Designing a minibinder for lipid-A-disaccharide synthase

How can a small protein cover an oily surface while satisfying the charges and hydroxyl groups scattered across it? That was the problem posed by this site on lipid-A-disaccharide synthase from Desulfurella. Burying leucines and phenylalanines generally pays, but a polar group stripped of water needs a new partner.

Here is the target: MKLFLSVGERSAEKYAYLLAQELKKTLSNIEILSFGSSLLATQSEKIADYKDISIIGFKEALNILPRALEILNIIKKTILERNIDALILMDFPDFNFQLAKFAKKHGKKVIYYITPQVWAWRKTRVKQLFKYSDLIVPILPFERTFFSVQATKYGYKPSKVVYFGHPILDVLHKDLEQESKTDKIVLILPGSRMSELYFHTKVFFDAAYLLKKEFNDYRFVVGTQDHFVGYFEQFLKAYPFIEVSTDTYGLMKKSTVAITKSGTVTLEAALFGLPSVVAYKLSNLSYIVGKALIHGVDSIALPNIIHGENIIPELIQSDAAAQNIYEQAKLMLENTQYRLQIKREFAQIQYALGQYPITPKVAKAILDYLA

And here is the starting binder: MSEDEKEFAAYFLFRLAAMWLIEFFIFLYIKTGSDDLEDILSKASGKERKKFFKNLSVLIEALKKIDKLDDDDDD

The predicted pose of the binder on its target:
Amino acid sequence: MKLFLSVGERSAEKYAYLLAQELKKTLSNIEILSFGSSLLATQSEKIADYKDISIIGFKEALNILPRALEILNIIKKTILERNIDALILMDFPDFNFQLAKFAKKHGKKVIYYITPQVWAWRKTRVKQLFKYSDLIVPILPFERTFFSVQATKYGYKPSKVVYFGHPILDVLHKDLEQESKTDKIVLILPGSRMSELYFHTKVFFDAAYLLKKEFNDYRFVVGTQDHFVGYFEQFLKAYPFIEVSTDTYGLMKKSTVAITKSGTVTLEAALFGLPSVVAYKLSNLSYIVGKALIHGVDSIALPNIIHGENIIPELIQSDAAAQNIYEQAKLMLENTQYRLQIKREFAQIQYALGQYPITPKVAKAILDYLA
Amino acid sequence: MSEDEKEFAAYFLFRLAAMWLIEFFIFLYIKTGSDDLEDILSKASGKERKKFFKNLSVLIEALKKIDKLDDDDDD
Repeated sequence: MKLFLSVGERSAEKYAYLLAQELKKTLSNIEILSFGSSLLATQSEKIADYKDISIIGFKEALNILPRALEILNIIKKTILERNIDALILMDFPDFNFQLAKFAKKHGKKVIYYITPQVWAWRKTRVKQLFKYSDLIVPILPFERTFFSVQATKYGYKPSKVVYFGHPILDVLHKDLEQESKTDKIVLILPGSRMSELYFHTKVFFDAAYLLKKEFNDYRFVVGTQDHFVGYFEQFLKAYPFIEVSTDTYGLMKKSTVAITKSGTVTLEAALFGLPSVVAYKLSNLSYIVGKALIHGVDSIALPNIIHGENIIPELIQSDAAAQNIYEQAKLMLENTQYRLQIKREFAQIQYALGQYPITPKVAKAILDYLA
Repeated sequence: MSEDEKEFAAYFLFRLAAMWLIEFFIFLYIKTGSDDLEDILSKASGKERKKFFKNLSVLIEALKKIDKLDDDDDD
């Protein structure tokens, strides 16, 4: 059996890597080819690399398009010449819908694992997803509901949609199994990119400074990546009480409250049961462009989006001021019942995200469908 | 380009041009300290202004093509 895995970015590549491992464990003679990068290439024969068509150093889209079209044609040729049996497509709809259409035209099976955000875009993309996919595997519980409603409304086959949960549970499993007591720690998570650190660090540290005055028995720890540890040294003279750590998951397990930027980190914190104040600030112009890419979503924190209403506070743009962050974090620190309510609601989110393990269930469903 | 390649190009260019503009506005905000478009563009170099208008044009043209694809559903 020969499979082609296609991803367009690092976050999806991590889940493709896990899926490739499970497929090979289940069917030892499986041949896996990929469009991915160095991580997925450890589990597959890499045909092309998504980094070749990424924006790096302000390269212009028109200059990248010819290479993207070339890669698309190389993959289409590979699908036929290597006798690929099925494609597993993950997010990346502008590229992967073309592969799905081509595969269906040539009698190949299409599994769309980690569905694109068609619920936030255009109905044409929803129609294409159902038309060109044999199996549709969303990873968010509201996506399962959305696709069920769309299938009923427009006469698509609801049996194409299967939901096992979110593969992040497999990534975090070891850390989630470890018991840890809550300590008097405020965890500060300003970002994983230089631009995020530029916009968030001082504001989050100013909020921590205000908190330190009232919660002087608390430790204040910024969680970061190894290569950003040196970035925080410039702040330690003004904020000498702040510790720097690279053991972010260890801290999520034992901290009382977090001050965090938006993104996947908010879902991680929710899975560890860590009450959080979410703040997000960018240039207003970049924020407008970014928001124009996503419709119909009122919340920026994944736990709030999944729950359907705000479990935790979100402080966006002008609201992401140090005083506002301080006030929300203070409410959480002072009110044990508020923290317990957040933890109960986070437990509902964990349940809605499925039961570990996720990736083995996805692999089995794919192989059973292809059998 | 085939019709399938035109569809790909429209969505691909839209996404990449939007990403380019996000990064460009971050860069100019860090450089100038301004969040006002007219002020930022007045402080940008001639080369930077040319790139902005070029990528903005790509974004607008790509969005027009995507809107036509939605209107021509299943065409």

All structures and effects on binding were computed, with nothing measured at the bench.

The binder's first helix made most of the contacts. Its Phe8 and Phe12 lay against target Leu65 and Ala68, and its far end reached target Phe199 and Ser286. The third helix faced target Glu60 and Arg122. This design began as the current lead.

1. Once Phe8Trp/Phe25Leu/Phe27Trp was made, the predicted interaction was severely undermined. The variant could not be placed reliably, leaving only the old contacts to read. Binder Phe8 had nestled among target Leu65, Leu72 and Phe95, where tryptophan may have been too large. But binder Phe25 and Phe27 had also touched the target, so the cause stayed open.

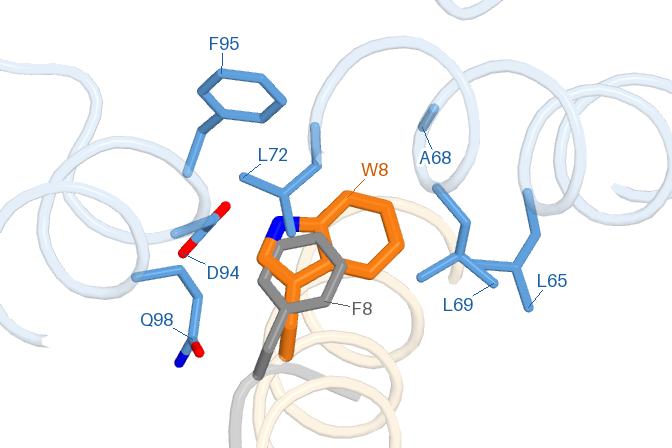
Phe8Trp, with the old side chain in gray, the new one in orange, and target residues including Leu65, Leu72 and Phe95 in blue. These views use one predicted model apiece and draw its polar contacts as dashes; the text goes by what most predictions agree on, which may be fewer bonds.

2. Should Glu7Ser/Ile66Gln/Leu69Ser be made, the prediction ran, recognition would deteriorate sharply. Again, no trustworthy complex emerged. Binder Glu7 had formed salt bridges with target Lys101 and Arg125, which serine cannot replace, and binder Ile66 had rested on target Arg122. Binder Leu69 had hardly reached the target, though it might have supported the fold.

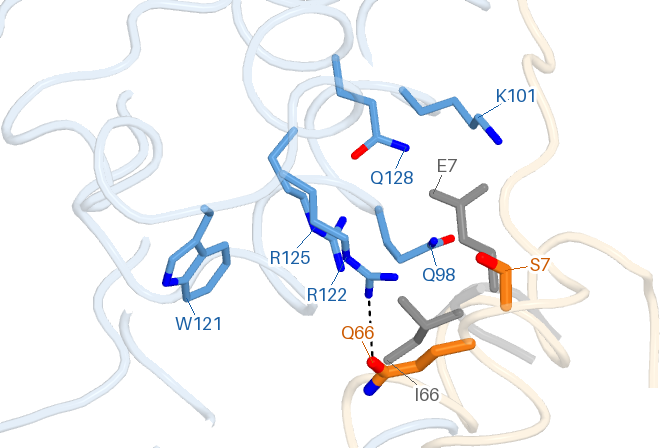
Glu7Ser and Ile66Gln, with target Lys101, Arg122, Arg125 and Gln128.

3. The binder with Tyr11Phe/Ile26Asn/Lys51Leu was a stronger predicted hit than the current lead. Its Asn26 stayed against target Phe199 and added hydrogen bonds to target Ser283 and Ser286, suggesting that an amide suited this partly polar spot. Binder Leu51 lay along target Phe58, Lys59 and Glu60, whereas lysine had only grazed Glu60. Binder Phe11 kept tyrosine's partners, target Asp94 and Arg125. The credit could not be divided, and all three mutations went forward.

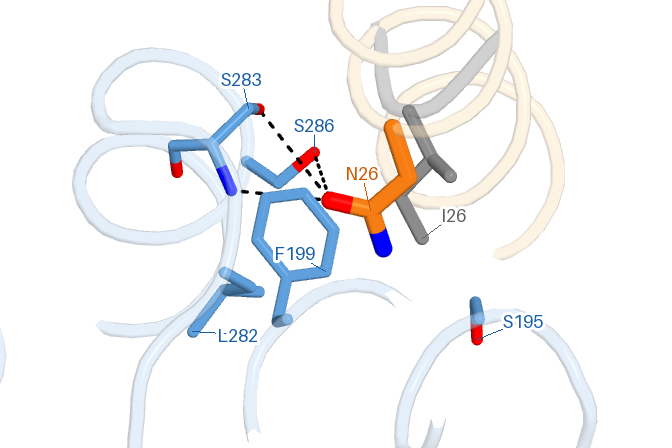
Ile26Asn, with target Phe199, Ser283 and Ser286.

4. Once Lys54Ala/Val58Thr/Asp70Glu was added, the modelled interaction was strengthened. Binder Glu70 kept the salt bridge to target Arg122 and traded a hydrogen bond to target Thr124 for packing against both, plausibly through its extra methylene. Binder Ala54 still touched target Glu60 without lysine's salt bridge, and binder position 58 remained peripheral. The contacts did not clearly explain the gain, but this variant became the current lead.

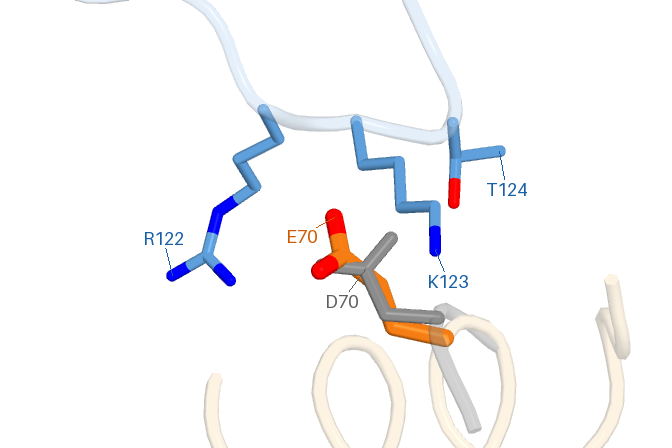
Asp70Glu, with target Arg122, Lys123 and Thr124.

5. With Phe11Tyr/Phe25Tyr/Ile30Met, recognition was expected to deteriorate greatly. Binder Phe25 had covered target Leu285, Ser286 and Val289, but tyrosine met target Ser283 instead. Binder Met30 kept only target Tyr198, while contacts at binder position 11 were unchanged. Perhaps the hydroxyl at position 25 was unwelcome on a largely nonpolar patch.

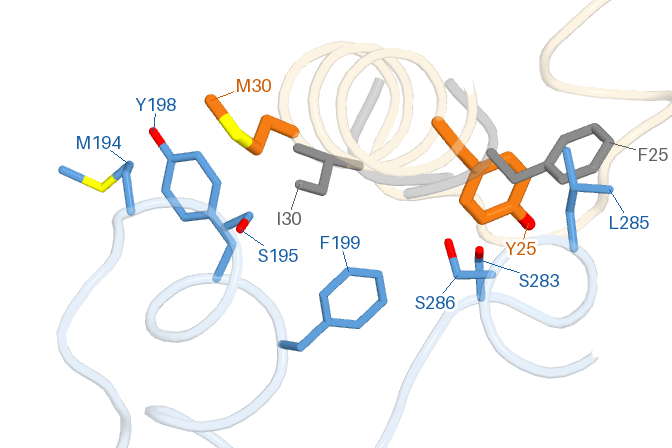
Phe25Tyr and Ile30Met, with target Tyr198, Ser283, Leu285 and Ser286.

6. The binder with Phe11Tyr/Phe14Pro/Ile30Lys was a far weaker computed hit than the current lead. Its Pro14 lost target Leu293, its Tyr11 lost target Asp94, and its Lys30 gave up target Ser195 and Phe199. Proline cannot donate a backbone hydrogen bond, so it may have distorted the main binding helix.

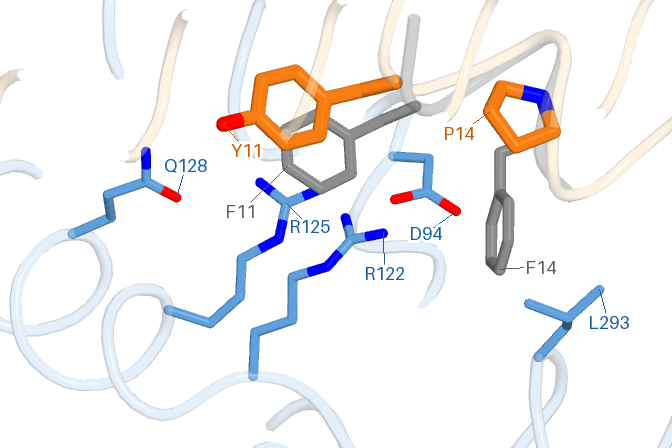
Phe11Tyr and Phe14Pro, with target Asp94, Arg125 and Leu293.

7. Once Ala17His/Trp20Phe/Leu21Phe was made, the predicted interaction was badly weakened. Binder Trp20 had spanned target Ile55 and Phe58, and the smaller ring reached only Phe58. Binder His17 pressed on target Ala61, while binder Phe21 merely brushed the surface. Binder Phe11, Phe12 and Leu51 also lost some packing, hinting that the redistributed bulk had unsettled the fit.

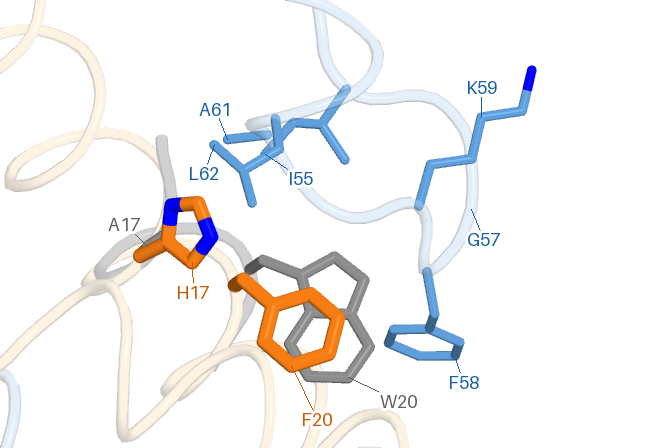
Trp20Phe and Ala17His, with target Ile55, Phe58 and Ala61.

8. Should Met19Ile/Leu21Arg/Leu51Val be made, recognition would fall steeply, according to the calculation. No bound arrangement was dependable. Valine might have been too short to follow binder Leu51 along target Phe58, Lys59 and Glu60. Binder Met19 and Leu21 had made only glancing contacts, although a branched residue or a new charge there could have disturbed the binder itself.

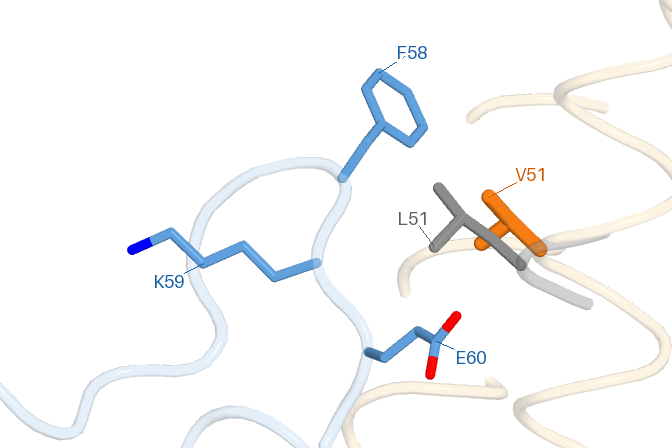
Leu51Val, with the variant overlaid on the earlier design's pose beside target Phe58, Lys59 and Glu60.

9. The binder with Tyr29Thr/Ile30Met/Lys65Leu was predicted to be comparable to the current lead, which stayed in place. Its Thr29 kept target Phe199 and Ser283 and made a backbone hydrogen bond to target Tyr198, so the ring seemed dispensable. Binder Met30 held target Ser195 and Tyr198 but lost Phe199. Binder position 65 had no lasting contact either way.

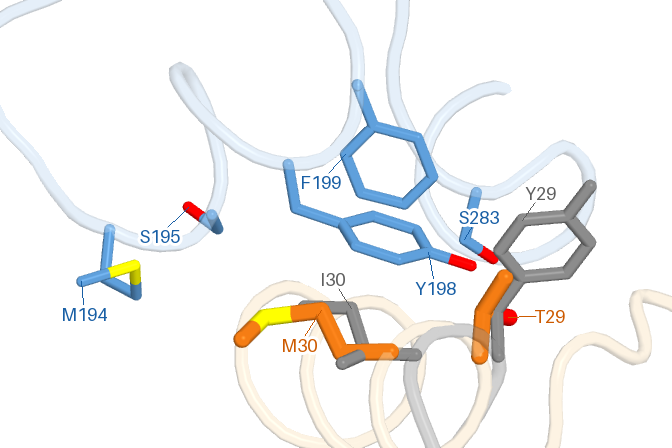
Tyr29Thr and Ile30Met, with target Ser195, Tyr198, Phe199 and Ser283.

10. Once Tyr29Thr/Asp67Lys/Asp73Leu was made, the modelled interaction was preserved at about the level of the current lead. Binder Thr29 retained its packing and hydrogen-bonded to target Ser283, while binder Leu73 only skimmed target Thr124. Binder Lys67 lost aspartate's salt bridge to target Arg122, perhaps tolerably because binder Glu70 still paired with that arginine. These mutations were not kept.

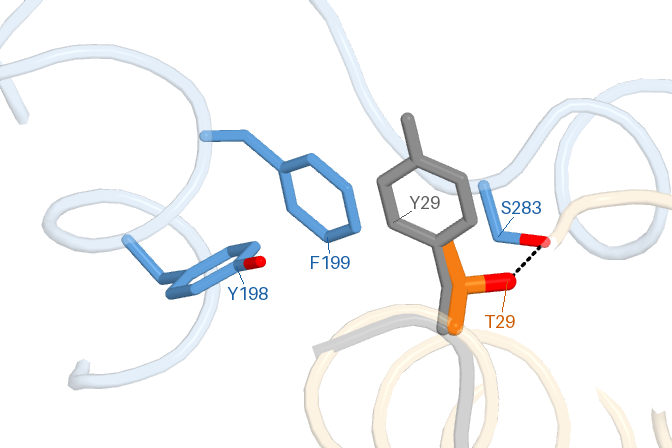
Tyr29Thr, with target Tyr198, Phe199 and Ser283.

11. With Phe11Tyr/Phe12Asn/Phe14Ile, recognition was predicted to deteriorate severely. Binder Phe12 had sat against target Ile53, Ile64, Leu65 and Ala68. Asparagine left that cluster for target Asp94, and its new hydrogen bond probably could not repay the lost burial. Binder Ile14 also drew back from target Leu293, whereas binder Tyr11 kept the existing contacts.

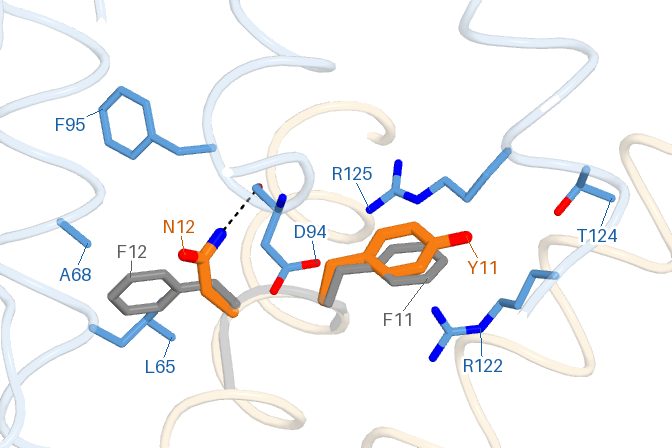
Phe12Asn and Phe11Tyr, with target Leu65, Ala68, Asp94 and Arg125.

12. The binder with Phe11Tyr/Asn26Asp/Leu51Lys was a weaker predicted hit than the current lead. Its Asp26 still hydrogen-bonded to target Ser283 and Ser286, but placing a charge against target Phe199 may have carried a cost. Of the binder's two restored residues, Tyr11 kept its partners, while Lys51 lost target Phe58 and Lys59. The salt bridge from binder Glu70 to target Arg122 also disappeared.

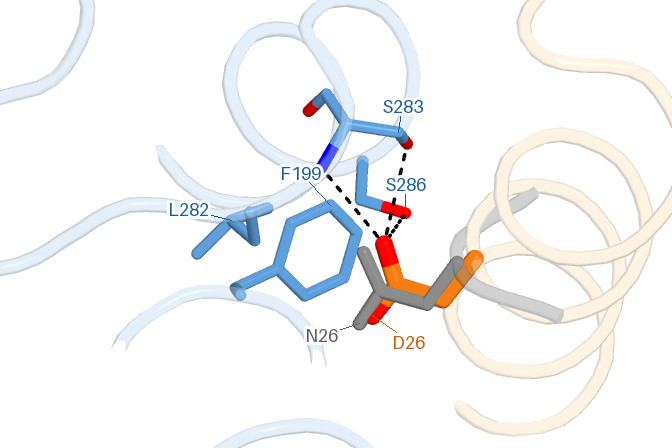
Asn26Asp, with target Phe199, Ser283 and Ser286.

13. Once Phe11Tyr/Asp73Leu/Asp75Asn was made, the computed interaction was essentially preserved, and the current lead stood. Binder Tyr11 again lay on target Asp94 and Arg125. In the binder's tail, Leu73 met target Thr124 and Asn75 found no steady partner. Either ring therefore seemed acceptable at position 11, suggesting that earlier losses involving Phe11Tyr owed more to its companions.

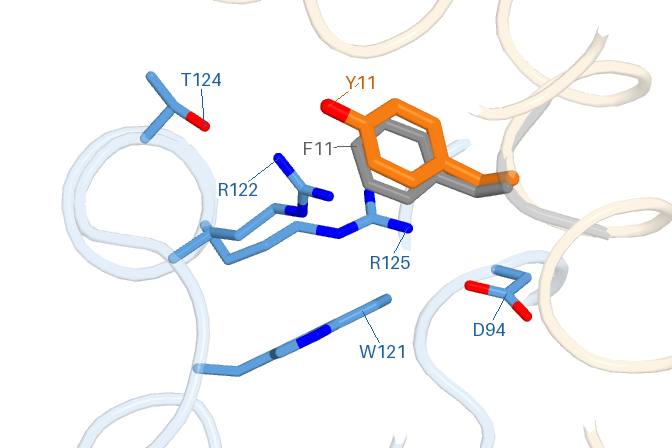
Phe11Tyr, with target Asp94, Arg122 and Arg125.

14. Should Glu7Asp/Phe25His/Tyr29Trp be made, the prediction said, recognition would suffer greatly. The binder's shorter Asp7 no longer reached target Lys101 or Gln128. Binder His25 left target Leu285 and Val289 for Ser283, much as tyrosine had, which suggested a preference for a nonpolar ring. Binder Trp29 gained no new partners for its added bulk.

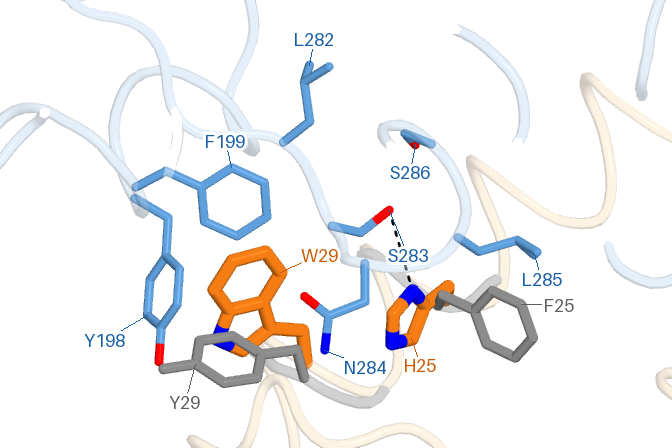
Phe25His and Tyr29Trp, with target Phe199, Ser283 and Leu285.

15. The binder with Asn26Gln/Ile30Met/Asp73Leu was modelled as a comparable hit and did not replace the current lead. Its Gln26 hydrogen-bonded to target Ser283 and Ser286 and also touched target Leu282, so either neutral amide appeared to fit. Binder Met30 again lost target Phe199, while binder Leu73 reached target Lys127 and Gln128, with no net benefit overall.

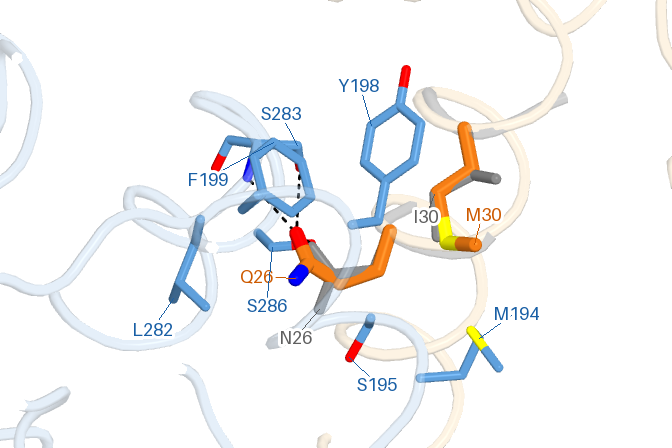
Asn26Gln and Ile30Met, with target Tyr198, Phe199, Ser283 and Ser286.

16. Once Phe14Leu/Ile30Pro/Ala54Arg was made, the predicted interaction was undermined. Binder Leu14 kept target Leu293, and binder Arg54 restored a salt bridge to target Glu60. However, binder Pro30 lost target Ser195, binder Phe25 lost target Val289, and the backbone of binder Asn26 let go of target Ser286. Proline may have deformed this end of the helix, although its effect was not isolated.

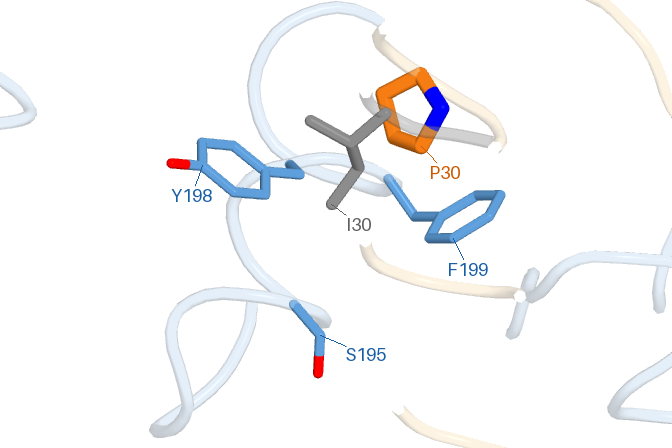
Ile30Pro, with target Ser195, Tyr198 and Phe199.

The best predicted design was therefore variant 4, carrying Tyr11Phe/Ile26Asn/Lys51Leu/Lys54Ala/Val58Thr/Asp70Glu relative to the start: MSEDEKEFAAFFLFRLAAMWLIEFFNFLYIKTGSDDLEDILSKASGKERKLFFANLSTLIEALKKIDKLEDDDDD

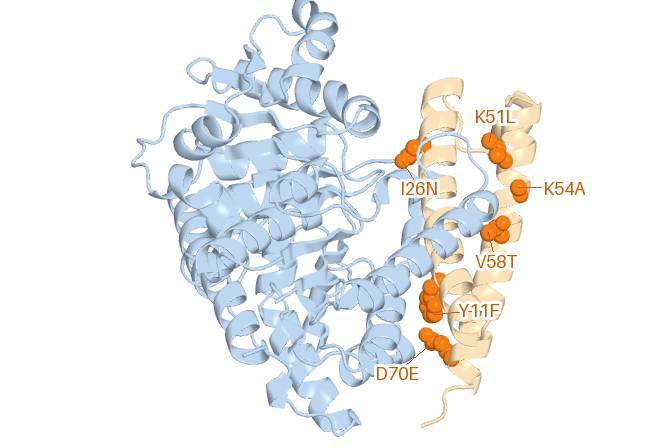
The whole final complex, with the target in pale blue, the binder in pale orange and the side chains that differ from the start as orange spheres.

So what did this target want? Because mutations came in groups, the preferences remained inferences. The predictions favored an unbroken first helix with large hydrophobic side chains: binder Phe8 and Phe12 around target Leu65, binder Trp20 across target Ile55 and Phe58, and binder Phe25 on target Leu285 and Val289. Around these, they favored a neutral amide at binder position 26 for the target's serines, leucine at 51 beside target Phe58, and glutamates at 7 and 70 to reach target Lys101 and Arg122.

Binder positions 11, 29, 65 and 67 and the tail appeared more forgiving. What the predictions argued against was proline in the first helix, more polar side chains at binder positions 12 and 25, resized aromatic anchors and a shortened side chain at 7, along with, less certainly, a charge at 26 or 51.